# A minibinder against a periplasmic heavy metal sensor

The starting design is a 93-residue minibinder that rests its second and fourth helices against a helical face of its target, a periplasmic heavy metal sensor from Pseudomonadota.

Target: MAKADELNGVPGPVHLLEMKAEISLTSEQISKIEELQSKMKKQAIAKGKELIALETELERHFMERAITAPLLHELLGEIDTTRSELRYIHLSTHLQTPKLLSEQQISRYNQLRGYSSSQDPCDNIPEGHDPEMFRKHNNCS

Starting design: SAAESRRLRREFLDAFRALVAGPVSRKALADLPNAGMDFVFDSPANIPEFESVIGQNDALSHDRSYSEAKRQQFGLAKRKLELPLEMYDDFNS

Predicted starting complex, target first:
């Protein structure tokens, strides 16, 4: 659902720690990022267990033929709220990571992340393509 | 820590074994994915073994040496275990 591509330019703590040497994170930055990751992990586990419990409760009511329209609405509302809170835990963590980094570190991270998944299309125009059209479609200069 | 990681793994595998060995049980069906949340989020190294347990529940759900009720329980367990994996993938994307 919320993918790294949707969060382009806003690095997460896991990816930052994987690339800590490449982007020259200081020991203080590493410690703060590890604290943020630990907080996110604890919150995700707790909320995930809540979601599992709600889904189990819904299933139980159907299996026991005890479900009613009002109860169904209530349980689905709680499930939706819990899923939204899980997404908030993840996305809000990405709002915090830039505050721990320099602009240069953020730029370096995104450069490395782009190169690790694909080559720069502007430097590798495939044969058989119109170069002007390709550059236009890929925002090359 | 290494000791905590071994405890989380033991609790997860014990929950799985209890599900397989025991009668149909709502407690067993709840315990497994709860332990799975702790296990899967503990380390990326745990993912292959976690996925193996999902696959084993899938296989058990089709194993006719078990009653229909047990096969249904294994199928539910498989689906419930997919939630921790989905959440892990989301949080590490």
């Amino acid at each position: 659902m919320a993918k790294a591509d949707e969060l382009n330019g806003v690095p997460g703590p896991v990816h930052l720690l994987e690339m800590k040497a490449e982007i020259s994170l200081t020991s203080e930055q590493i410690s703060k990022i590890e604290e943020l990751q630990s907080k996110m992990k604890k919150q995700a586990i707790a909320k995930g267990k809540e979601l599992i419990a709600l889904e189990t409760e819904l299933e139980r009511h159907f299996m026991e033929r005890a479900i009613t329209a009002p109860l169904l609405h209530e349980l689905l509302g709680e499930i939706d709220t819990t899923r939204s809170e899980l997404r908030y835990i993840h996305l809000s963590t990405h709002l915090q990571t830039p505050k721990l980094l320099s602009e240069q570190q953020i730029s370096r991270y995104n450069q490395l992340r782009g190169y690790s998944s694909s080559q720069d299309p502007c430097d590798n125009i495939p044969e058989g393509h119109d170069p002007e059209m390709f550059r236009k479609h890929n925002n090359c200069s | 820590s290494a000791a905590e990681s071994r405890r989380l793994r033991r609790e997860f595998l014990d929950a799985f074994r209890a599900l397989v060995a025991g009668p149909v049980s709502r407690k067993a069906l709840a315990d497994l994915p709860n332990a799975g949340m702790d296990f899967v989020f503990d380390s990326p190294a745990n993912i292959p073994e976690f996925e193996s347990v999902i696959g084993q529940n899938d296989a058990l759900s089709h194993d006719r040496s078990y009653s229909e009720a047990k096969r249904q329980q294994f199928g539910l367990a498989k689906r419930k275990l997919e939630l921790p994996l989905e959440m892990y993938d989301d949080f590490n994307s």

On binder helix 2, P33, M37 and F41 cover a largely nonpolar strip around target I45, G48 and I52. On helix 4, M87 lies against target G48, L51 and L86, while F91 settles among target M40, A44, L86, I89 and H90. Salt bridges join binder R26, D38 and K80 to target E64, K49 and E59, respectively.

All structures and changes in binding here are computed, not measured. Each variant is compared with the incumbent, the best design so far.

## M87→I

Under M87→I, predicted affinity goes up. The shorter, branched side chain keeps target L86 but leaves G48 and L51. Meanwhile, binder L83 meets target I52 and binder S93 hydrogen-bonds to target K3, so isoleucine may let helix 4 seat better. This variant becomes the incumbent.

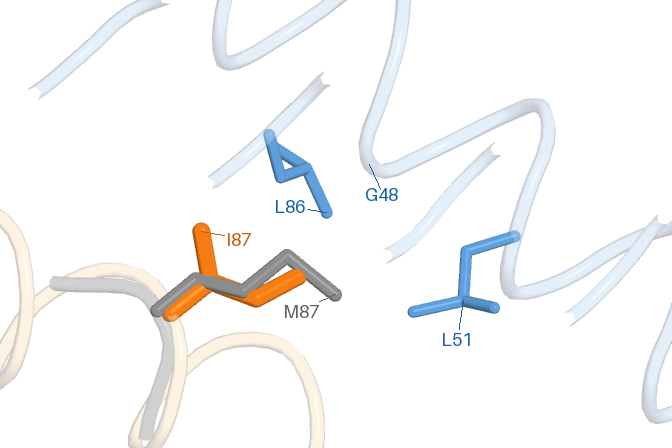
M87→I beside target G48, L51 and L86, with the old side chain gray, the new one orange and target residues blue. In every panel, a dashed line is a polar contact in that particular model; the text counts only contacts that most of the models share.

## D38→A + F91→I

What D38→A + F91→I produces is weaker predicted binding. Alanine forfeits the salt bridge to target K49. Isoleucine still reaches target M40, A44 and L86, but lacks the ring's packing against I89 and H90, though it makes a backbone hydrogen bond with H90. Either loss could matter, and the incumbent stays.

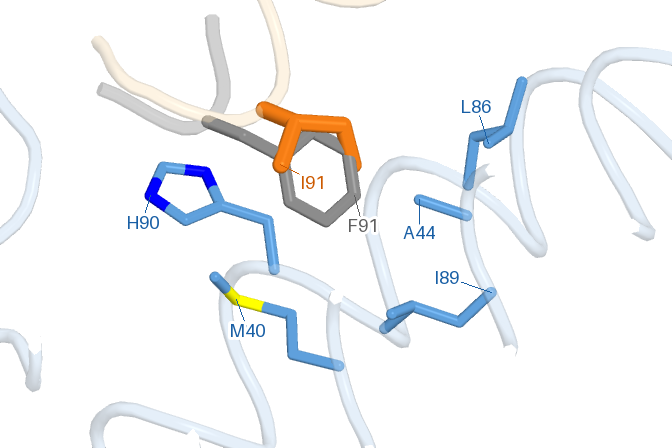
F91→I among target M40, A44, L86, I89 and H90.

## D90→A

Under D90→A, the modelled interface becomes neither stronger nor weaker. The backbone hydrogen bond to target H90 survives, while target K3 loses its salt bridge with this position and its hydrogen bond with binder S93. Those polar links appear to add little. The substitution is not kept.

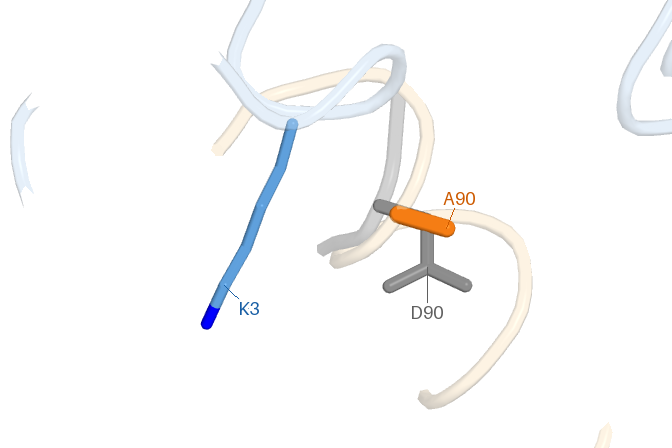
D90→A beside target K3.

## D38→P + F41→M

With D38→P + F41→M, computed affinity holds steady. Both new side chains lean on target I45. The bridge to target K49 and the ring's packing on K41 and A44 disappear, while binder D42 takes over the backbone hydrogen bond to target K41. Gains may offset losses, and the incumbent is unchanged.

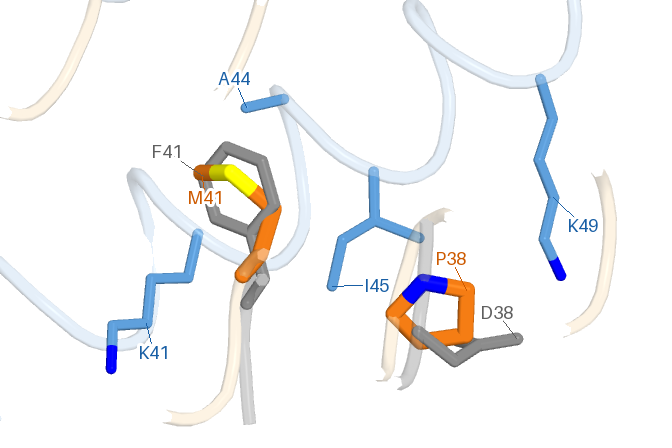
D38→P and F41→M with target K41, A44, I45 and K49.

## F41→W + K80→L

F41→W + K80→L yields tighter predicted binding. Tryptophan spreads a larger ring over the same target residues, K41, A44 and I45. Leucine trades lysine's polar bonds for packing against target E55 and T56, and target E59 now pairs with binder R79 and touches binder L76. Extra buried surface at either site could explain the gain. Both substitutions carry forward.

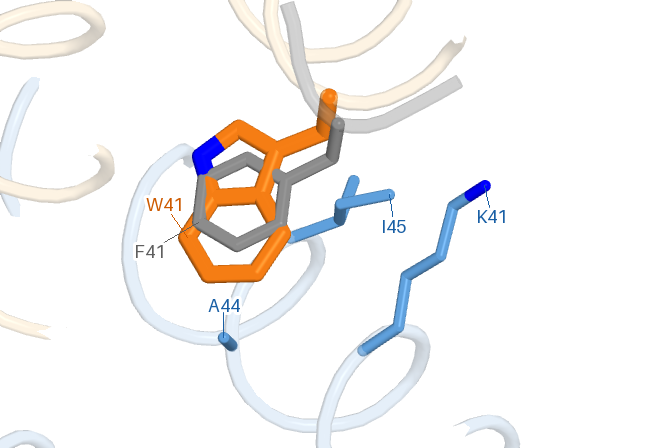
F41→W against target K41, A44 and I45.

## P84→A + S93→N

Under P84→A + S93→N, the interface is expected to become stronger. Alanine only grazes target I52, where proline packed, but binder L80 now reaches I52 and binder L83 reaches target L51. The binder's last residue switches its backbone hydrogen bond from target H15 to K3, and binder E86 loses a salt bridge to target R83. Removing proline may relax helix 4, though its share cannot be separated out. Both substitutions join the incumbent.

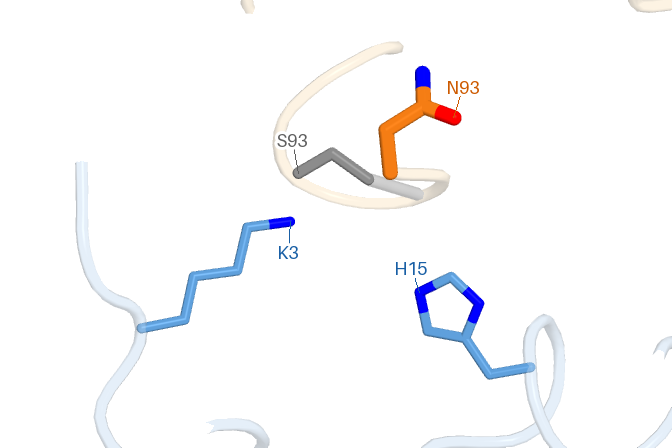
S93→N with target K3 and H15.

## N34→E + D38→Y

Under N34→E + D38→Y, predicted affinity goes down. The salt bridge to target K49 moves from binder position 38 to 34, while tyrosine lies on target I45 and K49 and hydrogen-bonds to the lysine. Binder M37 loses touch with that lysine, but the otherwise richer contacts do not explain the decline. The pair is dropped.

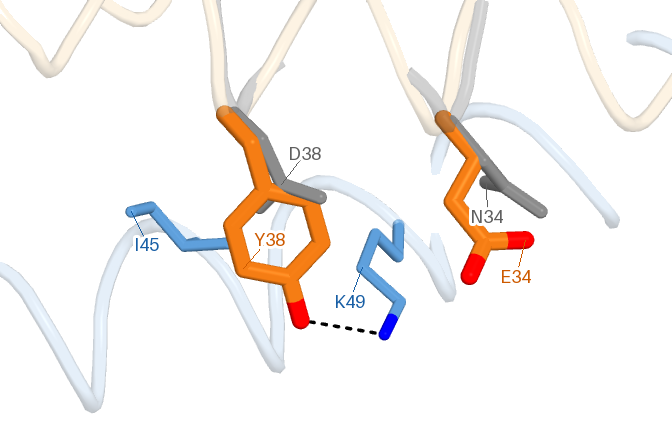
N34→E and D38→Y near target I45 and K49.

## L83→N + A84→F

What L83→N + A84→F produces is much weaker modelled binding. Leucine's packing on target L51, I52 and E55 vanishes, and neither new side chain finds a lasting partner. Binder M37 and L80 also leave target I52, although binder D90 gains a hydrogen bond to target H90. Lost nonpolar cover, added bulk or both may loosen the fit. The incumbent stands.

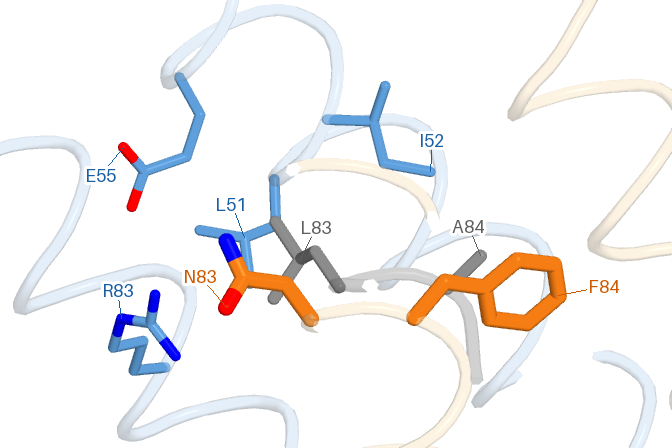
L83→N and A84→F with target L51, I52, E55 and R83.

## L29→D + L83→Q

With L29→D + L83→Q, the predicted interface is about as strong as before. Aspartate exchanges packing on target T56 for a salt bridge to R60. Glutamine retains target E55 but gives up L51 and I52, while binder L76 gains target R60 and M63. These changes may cancel, and neither substitution is kept.

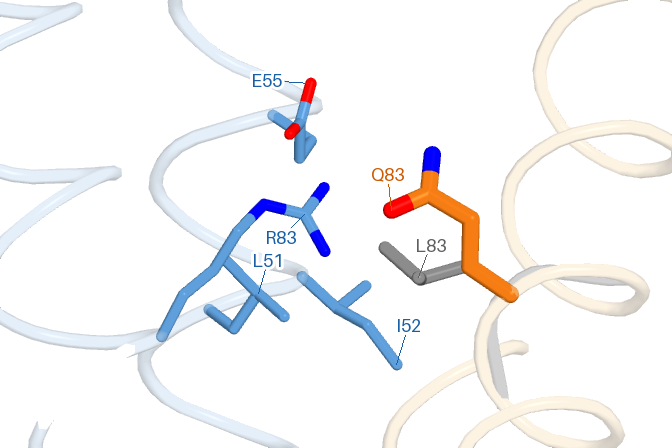
L83→Q with target L51, I52, E55 and R83.

## R26→Q + F91→N

Under R26→Q + F91→N, computed affinity falls. Glutamine stays against target R60 but loses the salt bridge to E64. Small, polar asparagine reaches only target M40, vacating most of the nonpolar pocket that the ring filled. That looks costly, though the lost bridge may contribute. The incumbent remains.

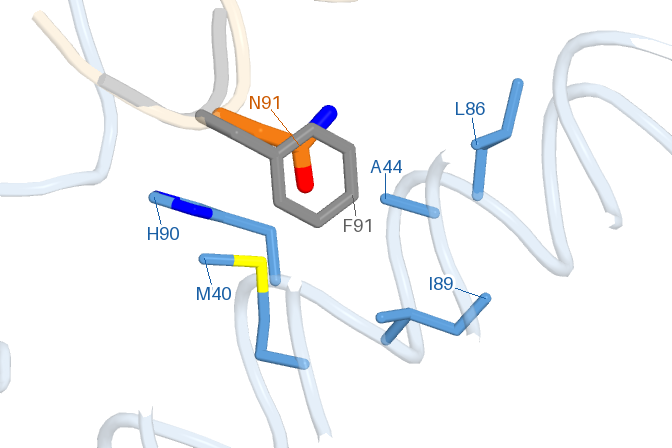
F91→N among target M40, A44, L86, I89 and H90.

## R79→E + L83→A

R79→E + L83→A gives weaker predicted binding. Reversing the charge removes the salt bridge to target E59, and alanine is too short to hold target L51, I52 and E55. With nothing gained in return, helix 4 probably has less grip. Neither substitution carries forward.

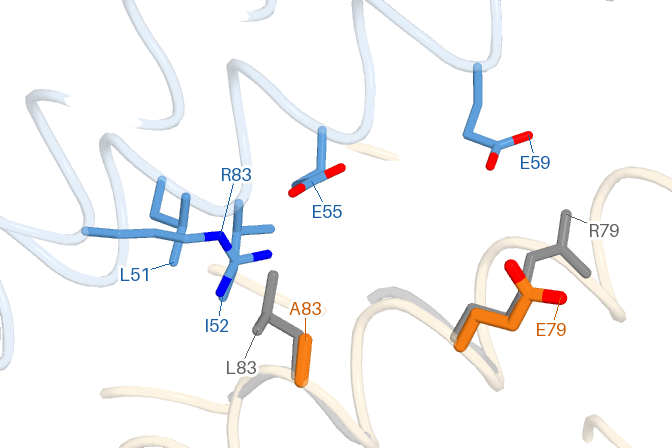
R79→E and L83→A with target L51, I52, E55, E59 and R83.

## P33→W + D89→E

Under P33→W + D89→E, the modelled interface becomes far weaker. Tryptophan extends from target I52 to G48 and I45, hydrogen-bonding to the I45 backbone, and the binder shifts on the target. New contacts form, but binder R26 leaves target R60 and binder N34 leaves target K49. Binder position 89 has no stable contact in either form, so the bulky ring is the likelier cause. The incumbent stays.

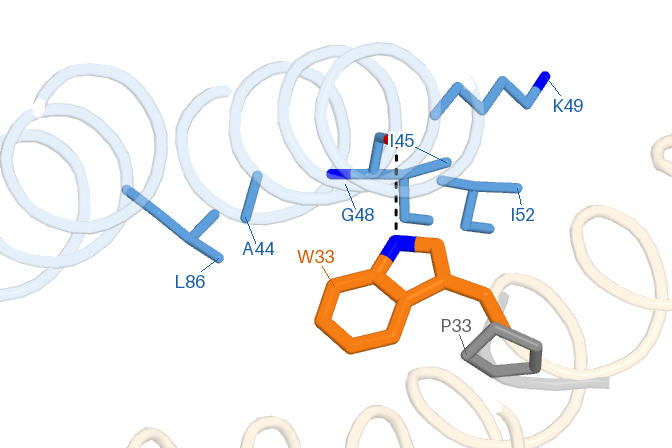
P33→W, with the old binder overlaid on the new pose, beside target A44, I45, G48, K49, I52 and L86.

## P33→I

Under P33→I, predicted affinity is essentially level. Isoleucine rests on target I52 as proline does; binder I87 also gains I52, while binder L83 loses target L51. The site seems to accept a modest nonpolar side chain without rewarding it. Proline is retained.

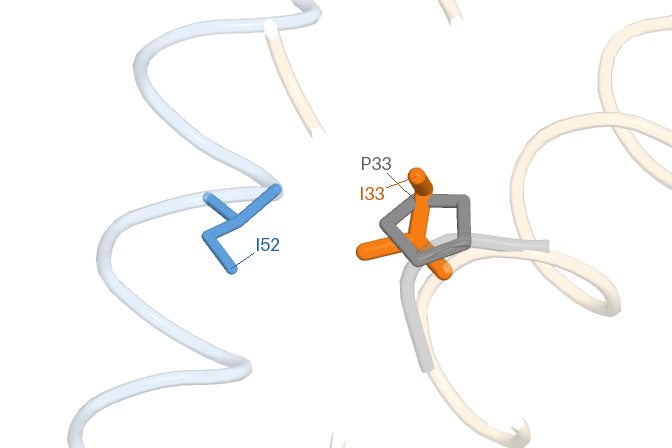
P33→I against target I52.

## L29→I + L83→I

What L29→I + L83→I produces is practically unaltered computed binding. Binder I29 only brushes target T56, and binder I83 keeps target I52 and E55 but not L51. Both remain nonpolar, and the trimmed packing apparently costs little. The incumbent keeps its leucines.

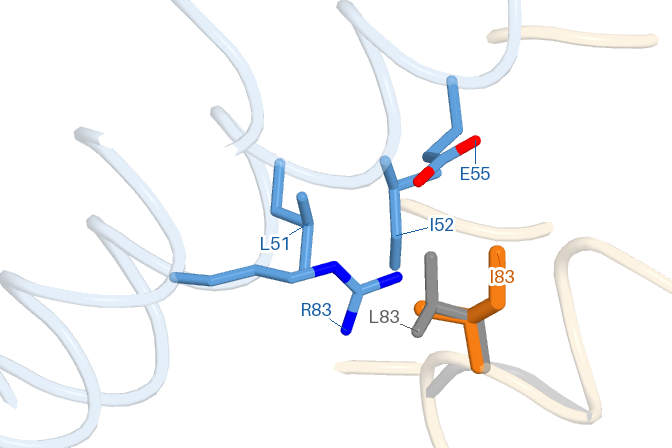
L83→I with target L51, I52, E55 and R83.

## R79→L + A84→K

Under R79→L + A84→K, the interface is predicted to become much weaker. Leucine cannot replace the salt bridge to target E59. Lysine reaches target I52 and the G48 backbone, but binder M37 loses target K49 and I52, and binder L80 loses target T56. A long, charged side chain may be disrupting nonpolar packing, compounding the lost bridge. The pair is discarded.

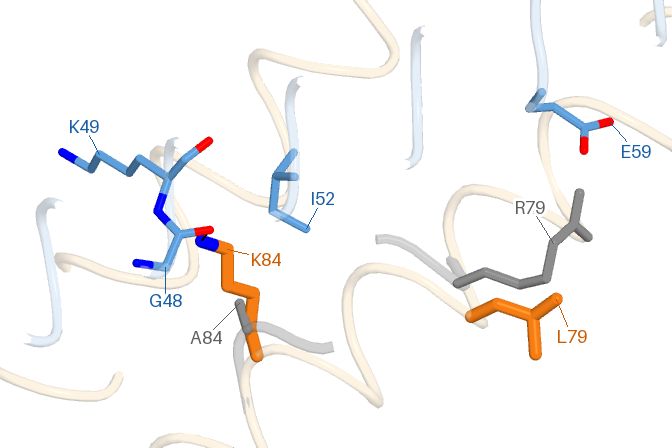
R79→L and A84→K with target G48, K49, I52 and E59.

## M37→F + L76→V

With M37→F + L76→V, expected affinity holds steady. Phenylalanine covers target I45, G48, K49 and I52 just as methionine does, and valine keeps target E59 while adding M63. Target I52 swaps binder L80 for I87, which leaves target G48. Packing seems rearranged rather than improved, and the incumbent stands.

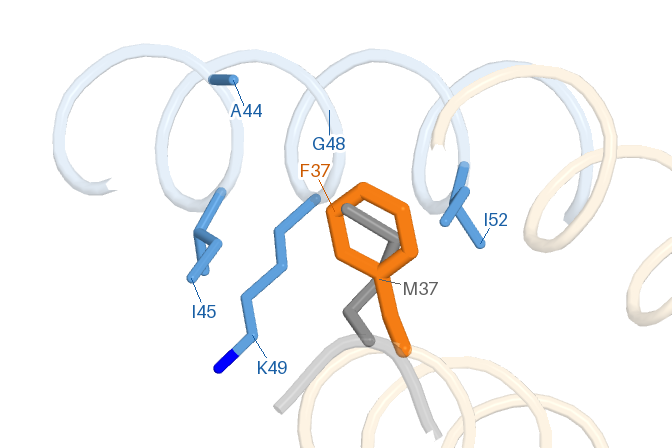
M37→F with target A44, I45, G48, K49 and I52.

## The final design

The best design carries F41→W + K80→L + P84→A + M87→I + S93→N. It is predicted to bind far better than the start, with a confidently modelled interface.

Final sequence: SAAESRRLRREFLDAFRALVAGPVSRKALADLPNAGMDFVWDSPANIPEFESVIGQNDALSHDRSYSEAKRQQFGLAKRLLELALEIYDDFNN

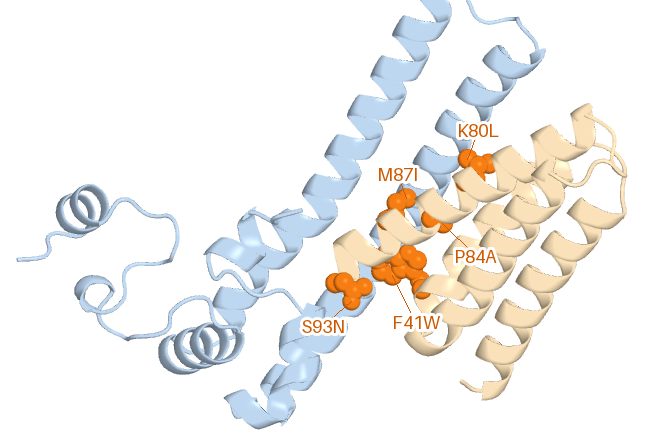
The final complex, with the target pale blue, the binder pale orange and side chains that differ from the start as orange spheres.

## What this target wants

The predictions favor nonpolar cover over target I45, G48, L51, I52 and L86. On the binder, that means methionine or phenylalanine at 37, leucine or isoleucine at 83, isoleucine at 87, and phenylalanine at 91 to fill the pocket by target M40 and I89. Binder W41 and L80 help as a pair, as do A84 and N93; only I87 earns its credit alone.

Around this core, the favored design pairs binder R26, D38 and R79 with target E64, K49 and E59. Both variants that replace binder R79 fare worse, though each has another substitution. The charge of binder D90 appears dispensable, and losing binder D38 or placing glutamine at 83 is tolerated alongside certain other changes.

The predictions argue against tryptophan at binder position 33, large side chains at 84, smaller ones at 91, and residues at 83 too short to reach the target, although each warning comes from paired substitutions. New contacts are not enough in themselves: the models favor side chains that fit while leaving both binder helices seated around target I52.